The site on this target, a type II toxin-antitoxin system prevent-host-death family antitoxin from Collinsella, posed a problem of mixed chemistry. Its helices and loops placed nonpolar side chains among acidic and basic ones, so a binder had to cover greasy surface without leaving neighbouring charges buried and unpaired.

Target sequence: MPKTISSTTLRNGYNEVSAWCREKQEPVFATKNGVGDLVVMDIESYEQLMARLDVLKTLAEGYRDVVEGRTHSALEGVVRLREEFGL

Starting design, a 90-residue helical minibinder: MKEIRKEERDYFNFFKDKLKKLYKKLKKSKNSSSEKNQLAIIIELIIEFIDFMIENLTSKKEEEINKISVILRRLFELLFEFAKKIKKKQ

A model of the two together, with the target as the first chain:
Amino acid sequence: MPKTISSTTLRNGYNEVSAWCREKQEPVFATKNGVGDLVVMDIESYEQLMARLDVLKTLAEGYRDVVEGRTHSALEGVVRLREEFGL
Amino acid sequence: MKEIRKEERDYFNFFKDKLKKLYKKLKKSKNSSSEKNQLAIIIELIIEFIDFMIENLTSKKEEEINKISVILRRLFELLFEFAKKIKKKQ
């Protein structure tokens, strides 16, 4: 079950909420008048989420290349990587 | 007796070793930025995909290997685009 708190609890217990997010690496959901309002997460968890989303998008783009026939040999690919990017 | 796709495997192991060294350097930085932290995560995921590629080099048809390689190239493009963003902010 995700952790859910009131807006009053967030305001009055900011330090505890912040510590919980960093320690659990999980978001906290804040409600306002019984309705979902905010998602709170520590910066490190946010960075991980954004990086993983970038990778997922990139994998999807790569799969689209394959489906649409934009392909090359694996040997050609590694040679180009070495030349183009200094690897 | 010649190993199947040995040249490709040697290149991918070379790329992996380079990425591991960069990852360790980023993790040792005490004043890392948000972008550097995200780059480290991207590198970690690329290394996992390189391991997947290496596992498939001897067992899959060339057509399947080429498809995996295309996807892996996209991941390297993401890496270099992210590295450019870090340089631009310095």
């Amino acid at each position: 079950m995700p952790k859910t708190i009131s807006s009053t609890t967030l305001r009055n217990g900011y330090n505890e909420v912040s510590a919980w997010c960093r320690e659990k690496q999980e978001p906290v959901f804040a409600t306002k008048n019984g309705v979902g309002d905010l998602v709170v997460m520590d910066i490190e968890s946010y960075e991980q989420l954004m990086a993983r989303l970038d990778v997922l998008k990139t994998l999807a783009e790569g799969y689209r290349d394959v489906v649409e026939g934009r392909t090359h040999s694996a040997l050609e690919g590694v040679v180009r990587l070495r030349e183009e990017f200094g690897l | 007796m010649k190993e199947i796709r040995k040249e490709e495997r040697d290149y991918f192991n070379f790329f992996k070793d380079k990425l591991k060294k960069l990852y360790k350097k980023l993790k040792k930085s005490k004043n890392s930025s948000s972008e550097k932290n995200q780059l480290a995560i991207i590198i970690e995921l690329i290394i996992e995909f390189i391991d997947f590629m290496i596992e498939n080099l001897t067992s899959k048809k060339e057509e399947e290997i080429n498809k995996i390689s295309v996807i892996l190239r996209r991941l390297f493009e993401l890496l270099f685009e992210f590295a450019k963003k870090i340089k631009k902010k310095q």

All structures and binding effects described here came from computed models of the complex, not from measurement. Every mutation was made in the binder, and each mutant was compared with its parent, the best design up to that point.

## Mutant 1: I41N, K67F

Predicted affinity fell sharply with I41N and K67F. In the parent, Ile41 of helix 2 had rested on target Gln48 and Ala51, and Lys67 of helix 3 on target Val66. The mutant could not be placed reliably, so neither the polar amide nor the bulky ring could be singled out.

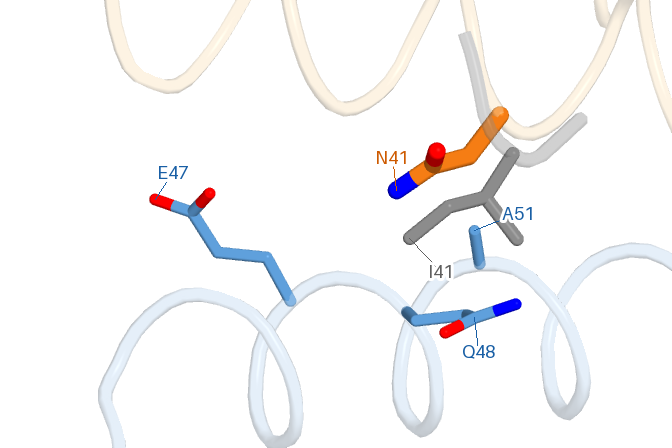
I41N beside target Glu47, Gln48 and Ala51, with the old side chain gray, the new one orange and the target's residues blue. Throughout, dashed lines are the polar contacts of just the one model drawn; the text counts only contacts that most of the models share.

## Mutant 2: R73M, R74I, L75A

Together, R73M, R74I and L75A greatly underperformed in silico, giving no trustworthy binding mode. These helix 3 changes removed the salt bridges from Arg73 to target Glu84 and from Arg74 to target Glu61 and Asp65. They also truncated Leu75, which had covered target Thr58 and Leu59.

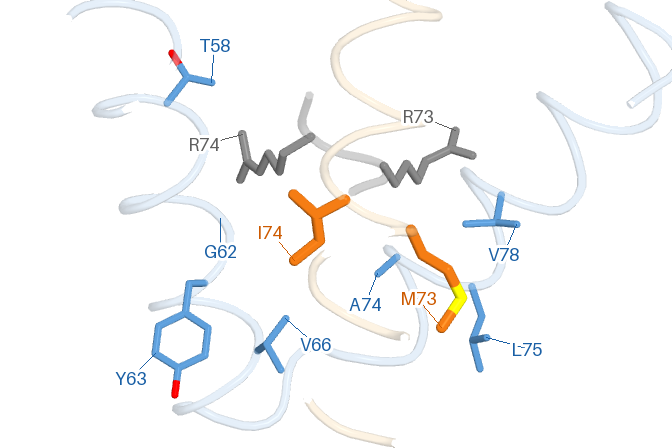
R74I and R73M near target Thr58, Gly62, Val66 and Ala74.

## Mutant 3: K67H, V70T

With K67H and V70T, predicted affinity increased, and this mutant became the parent. His67 kept the contact with target Val66. Thr70, similar in shape to valine but bearing a hydroxyl, still touched target Val66 and Thr71 and hydrogen-bonded to the backbone of target His72. Binder Ser69 also gained a hydrogen bond to that histidine. Better pairing with this loop may have helped, although the mutations were not separated.

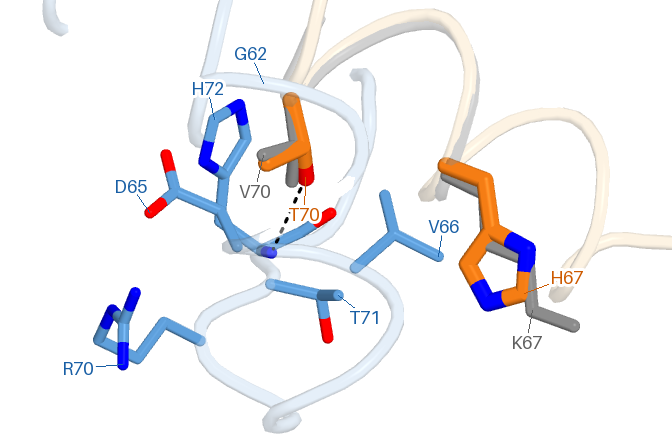
V70T and K67H near target Val66, Thr71 and His72.

## Mutant 4: E8Y, I41P, N66D

The combination of E8Y, I41P and N66D was expected to reduce affinity. Tyr8 in helix 1 added a hydrogen bond to the backbone of target Leu75, and Asp66 preserved the asparagine's contacts with target His72, Ser73 and Ala74. Pro41 exchanged target Gln48 for Arg52 and, lacking a backbone NH, may have strained helix 2.

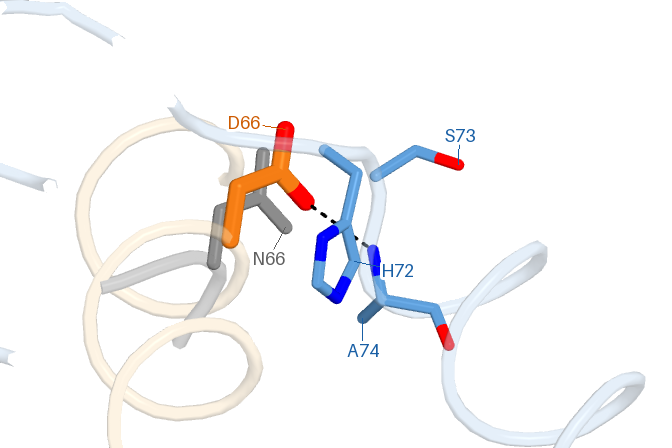
N66D beside target His72, Ser73 and Ala74.

## Mutant 5: F15L, K18A, R74K

F15L, K18A and R74K lowered predicted affinity steeply. Phe15 in helix 1 had spanned target Val78, Leu81, Arg82 and Leu87, whereas leucine reached only Leu87, a residue from which Ala18 withdrew. Lys74 kept the salt bridge to target Asp65 but lost that to Glu61. Reduced nonpolar cover and poorer charge pairing could both have contributed.

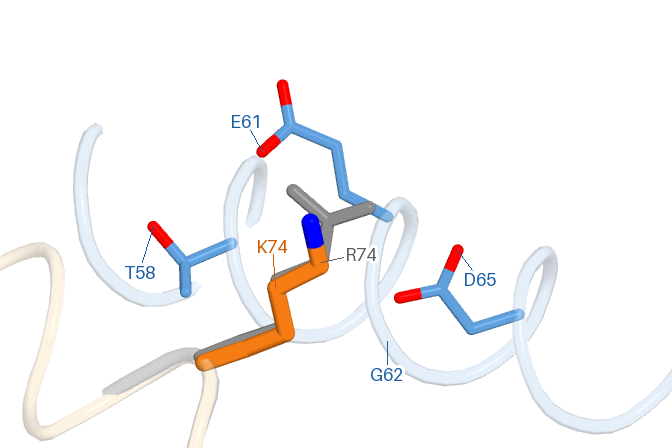
R74K near target Glu61, Gly62 and Asp65.

## Mutant 6: S34E, H67I, L75A

The mutant carrying S34E, H67I and L75A underperformed badly in silico, and its position on the target was uncertain. Ser34 in helix 2 had hydrogen-bonded to target Glu47, which a glutamate would probably repel. Isoleucine replaced the histidine beside target Val66, and alanine again removed the leucine covering target Thr58 and Leu59.

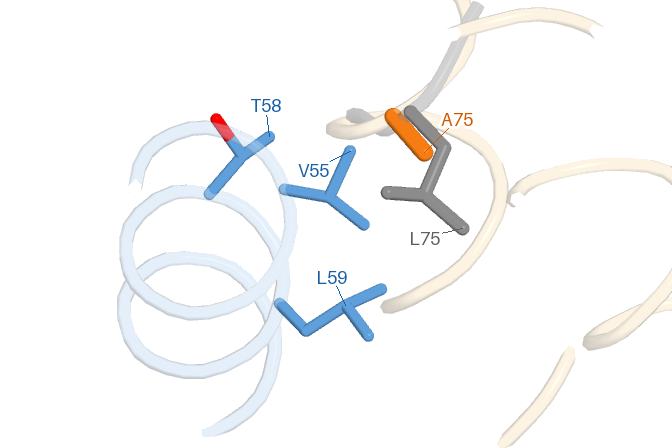
L75A near target Val55, Thr58 and Leu59.

## Mutant 7: N13K, Q38K, N66D

Predicted affinity dropped heavily after N13K, Q38K and N66D. Position 13 made no lasting contact in either form, and Asp66 retained its loop contacts. Gln38 in helix 2 had lain against target Glu47 and Ala51, but lysine touched only the glutamate, without a salt bridge. Uncovering the alanine was one possible cost.

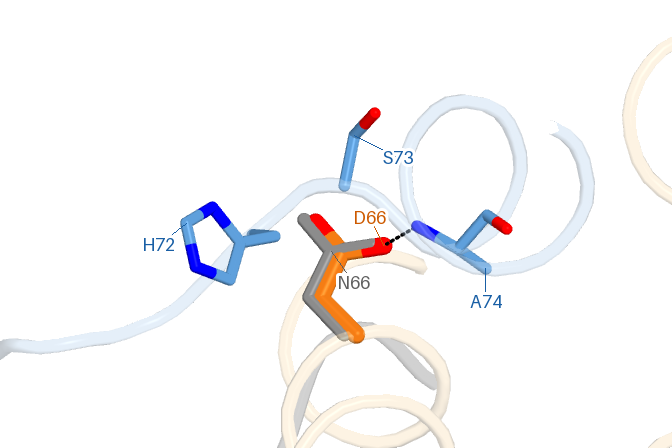
N66D next to target His72, Ser73 and Ala74.

## Mutant 8: Q38M, L57I

A large decrease in predicted affinity followed Q38M and L57I. Met38 likewise lost target Ala51, while binder Asn37 lost its hydrogen bond to target Glu47. Since position 57 lay outside the interface, the glutamine was the likelier loss, though an effect on the binder's fold remained possible.

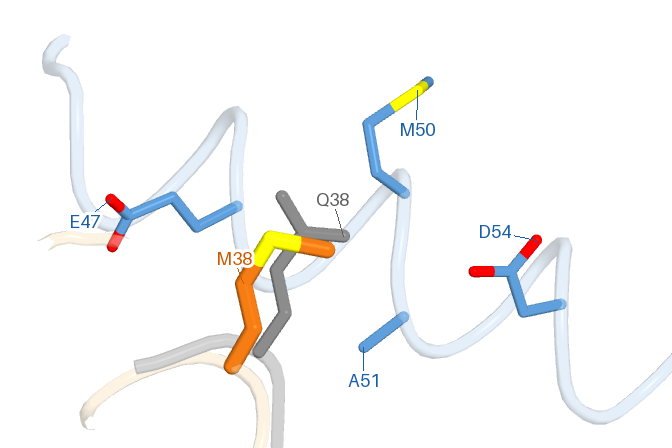
Q38M near target Glu47, Ala51 and Asp54.

## Mutant 9: E7I, Y11E

E7I and Y11E left predicted affinity essentially unchanged, and the parent was retained. In helix 1, Glu11 kept the tyrosine's contact with target Val78 and added a salt bridge to target Arg82. Ile7, however, only grazed target Leu75, and binder Phe15 slipped off target Val78 and Leu87. Gains and losses may have cancelled.

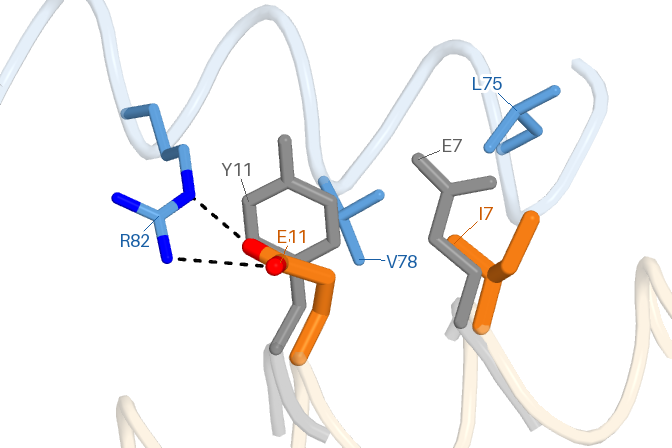
Y11E and E7I near target Leu75, Val78 and Arg82.

## Mutant 10: Q38L, F80S

Q38L with F80S was expected to reduce affinity severely, and no dependable complex emerged. Leucine removed the amide beside target Glu47, while serine removed the helix 3 ring that had met target Phe85. A small polar side chain would probably cover that aromatic partner poorly.

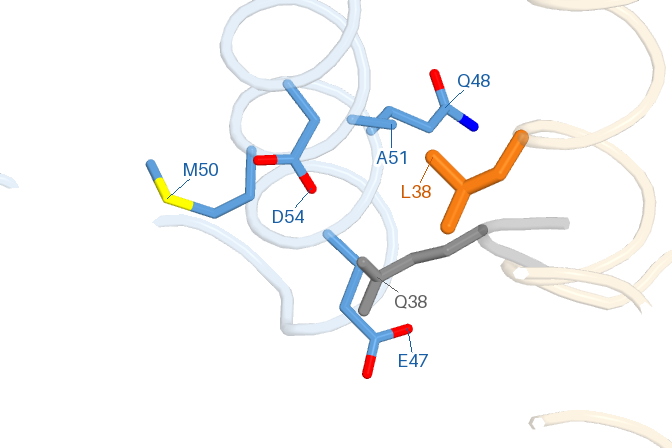
Q38L near target Glu47, Ala51 and Asp54.

## Mutant 11: K18H, N66Y, F76I

For K18H, N66Y and F76I, predicted affinity fell far below the parent's. Lys18 had touched target Leu87, Asn66 the target loop around His72, and Phe76 target Leu81. With no reliable model of the mutant complex, these changes in size and shape could not be disentangled.

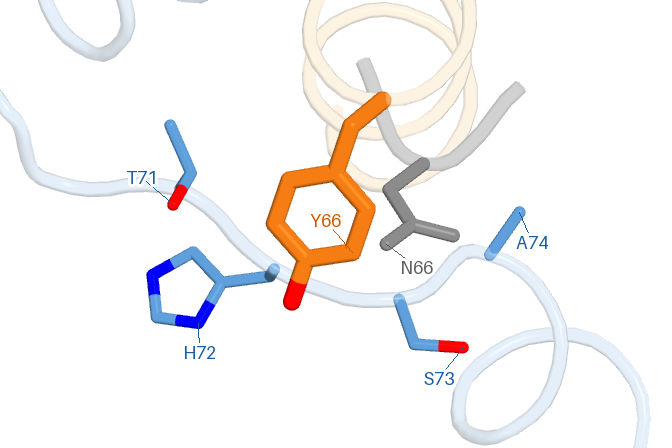
N66Y beside target His72, Ser73 and Ala74.

## Mutant 12: I41S, F76L

The pair I41S and F76L also underperformed by a wide margin in silico, without a well-defined binding mode. Serine offered less nonpolar surface than Ile41 had presented to target Gln48 and Ala51, and leucine replaced the ring against target Leu81. Either change could have loosened the fit.

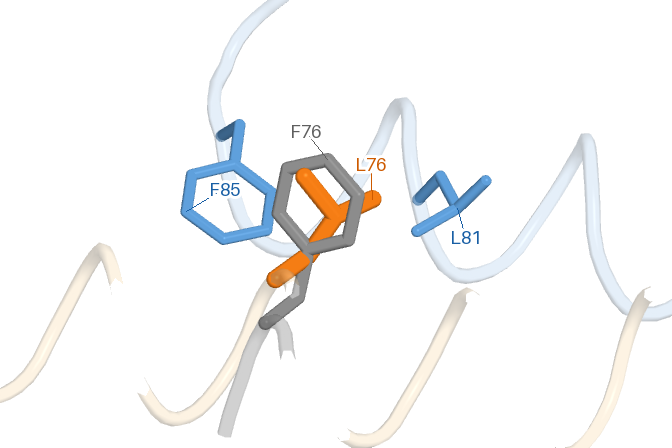
F76L near target Leu81 and Phe85.

## Mutant 13: I41V, T70V

Predicted affinity held steady with I41V and T70V, so the parent stayed. Val41 kept target Gln48 and Ala51 and also met Arg52. Val70 still touched the target loop, but the hydrogen bonds from binder positions 69 and 70 to target His72 disappeared. Those bonds therefore seemed dispensable, unless Val41 compensated for them.

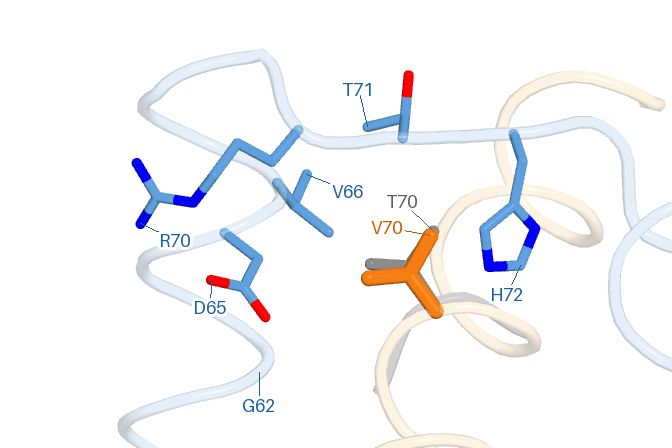
T70V near target Val66, Thr71 and His72.

## Mutant 14: F15Y, S34L, F82V

Introducing F15Y, S34L and F82V decreased predicted affinity drastically. Tyr15 hydrogen-bonded to the backbone of target Leu87 but left target Val78, Leu81 and Arg82, perhaps because its hydroxyl resisted burial. Leu34 could not replace the serine's hydrogen bond to target Glu47, and Val82 lost a marginal contact with target Asp54.

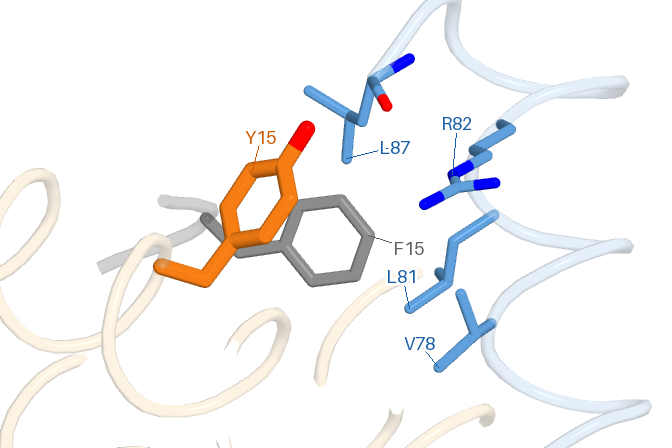
F15Y near target Val78, Leu81, Arg82 and Leu87.

## Mutant 15: T70S, I71Y, F76V

T70S, I71Y and F76V were expected to reduce affinity greatly. Ser70 only brushed the target loop, suggesting that the branching shared by threonine and valine mattered. Tyr71 added target Tyr63 to the isoleucine's partners Leu59, Gly62 and Val66, and Val76 reached target Phe85 as well as Leu81. These added contacts did not explain the decline.

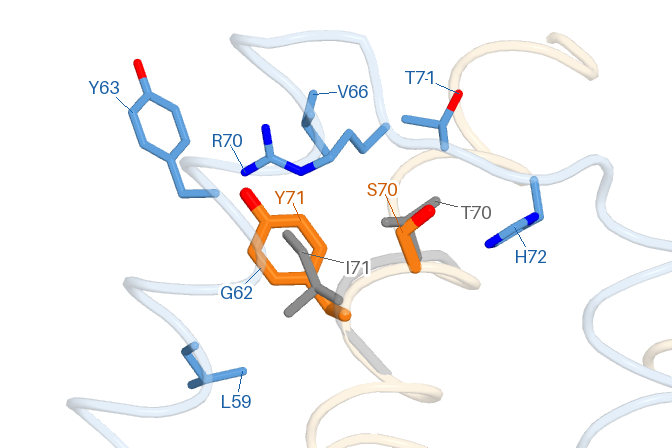
I71Y and T70S near target Leu59, Tyr63, Val66 and His72.

## Mutant 16: Y11E, N66D, R73H

With Y11E, N66D and R73H, the mutant outperformed its parent in silico and replaced it. Glu11 left target Val78 for Leu75 and formed a salt bridge with target Arg82, while Asp66 largely disengaged from the loop. His73 lay against target His72 and Ser73, surrendering the arginine's salt bridge to target Glu84 but also its proximity to the like charge of target Arg80. Improved electrostatics was a plausible cause, though no mutation was tested alone.

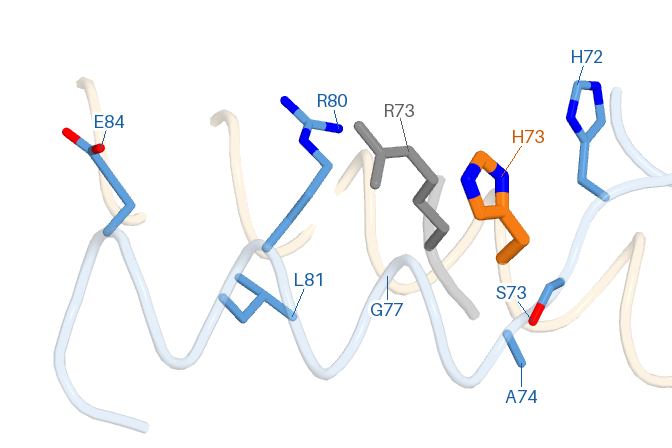
R73H near target His72, Ser73, Arg80 and Glu84.

## Mutant 17: L75I, L79M, F80W

Predicted affinity fell substantially on adding L75I, L79M and F80W to the new parent. Ile75 kept target Leu59 but lost Thr58. Trp80 kept target Arg80 and Glu84 but lost Leu81 and Phe85, a shortfall that the new contact between Met79 and target Phe85 apparently did not offset. Shape seemed to matter even among nonpolar side chains.

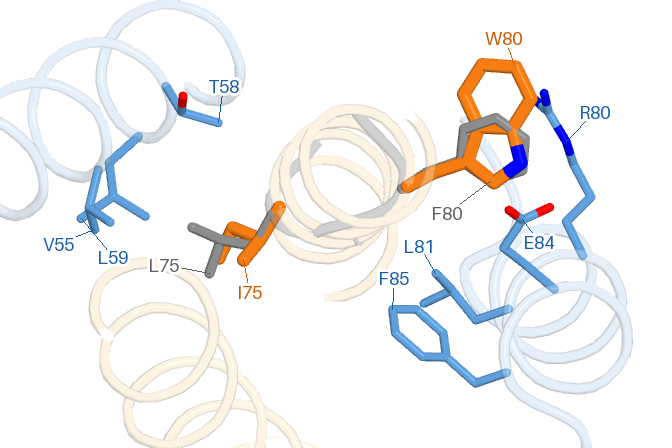
F80W and L75I near target Thr58, Leu59, Leu81 and Phe85.

## The resulting design

Mutant 16 was the best overall, carrying Y11E, N66D, K67H, V70T and R73H. Its interface was modelled with confidence, and its predicted affinity was far above that of the starting design.

Final sequence: MKEIRKEERDEFNFFKDKLKKLYKKLKKSKNSSSEKNQLAIIIELIIEFIDFMIENLTSKKEEEIDHISTILHRLFELLFEFAKKIKKKQ

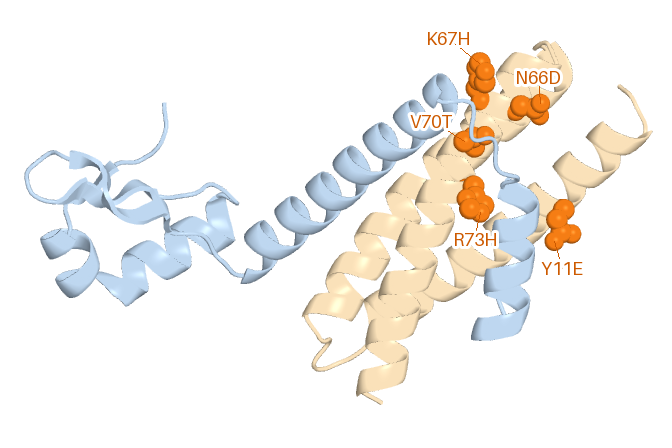
The whole final complex, with the target pale blue, the binder pale orange and side chains that differ from the start shown as orange spheres.

The predictions favored a nonpolar core of closely matched shape, although grouped mutations left individual contributions uncertain. Binder Phe15, Phe76 and Phe80 covered the target patch formed by Val78, Leu81, Phe85 and Leu87. Binder Leu75 covered target Thr58 and Leu59, and position 41 suited isoleucine or valine against target Ala51.

Around that core, the models favored binder Ser34 and Gln38 beside target Glu47, Arg74 near target Glu61 and Asp65, and Glu11 opposite target Arg82. Along the target segment from Val66 to Ser73, they favored histidines at binder positions 67 and 73, with threonine or valine at 70. The changes to avoid, each seen only in mutants with lower predicted affinity, were replacing the core phenylalanines, Leu75, Ser34, Gln38 or Arg74, and placing a polar residue or proline at position 41.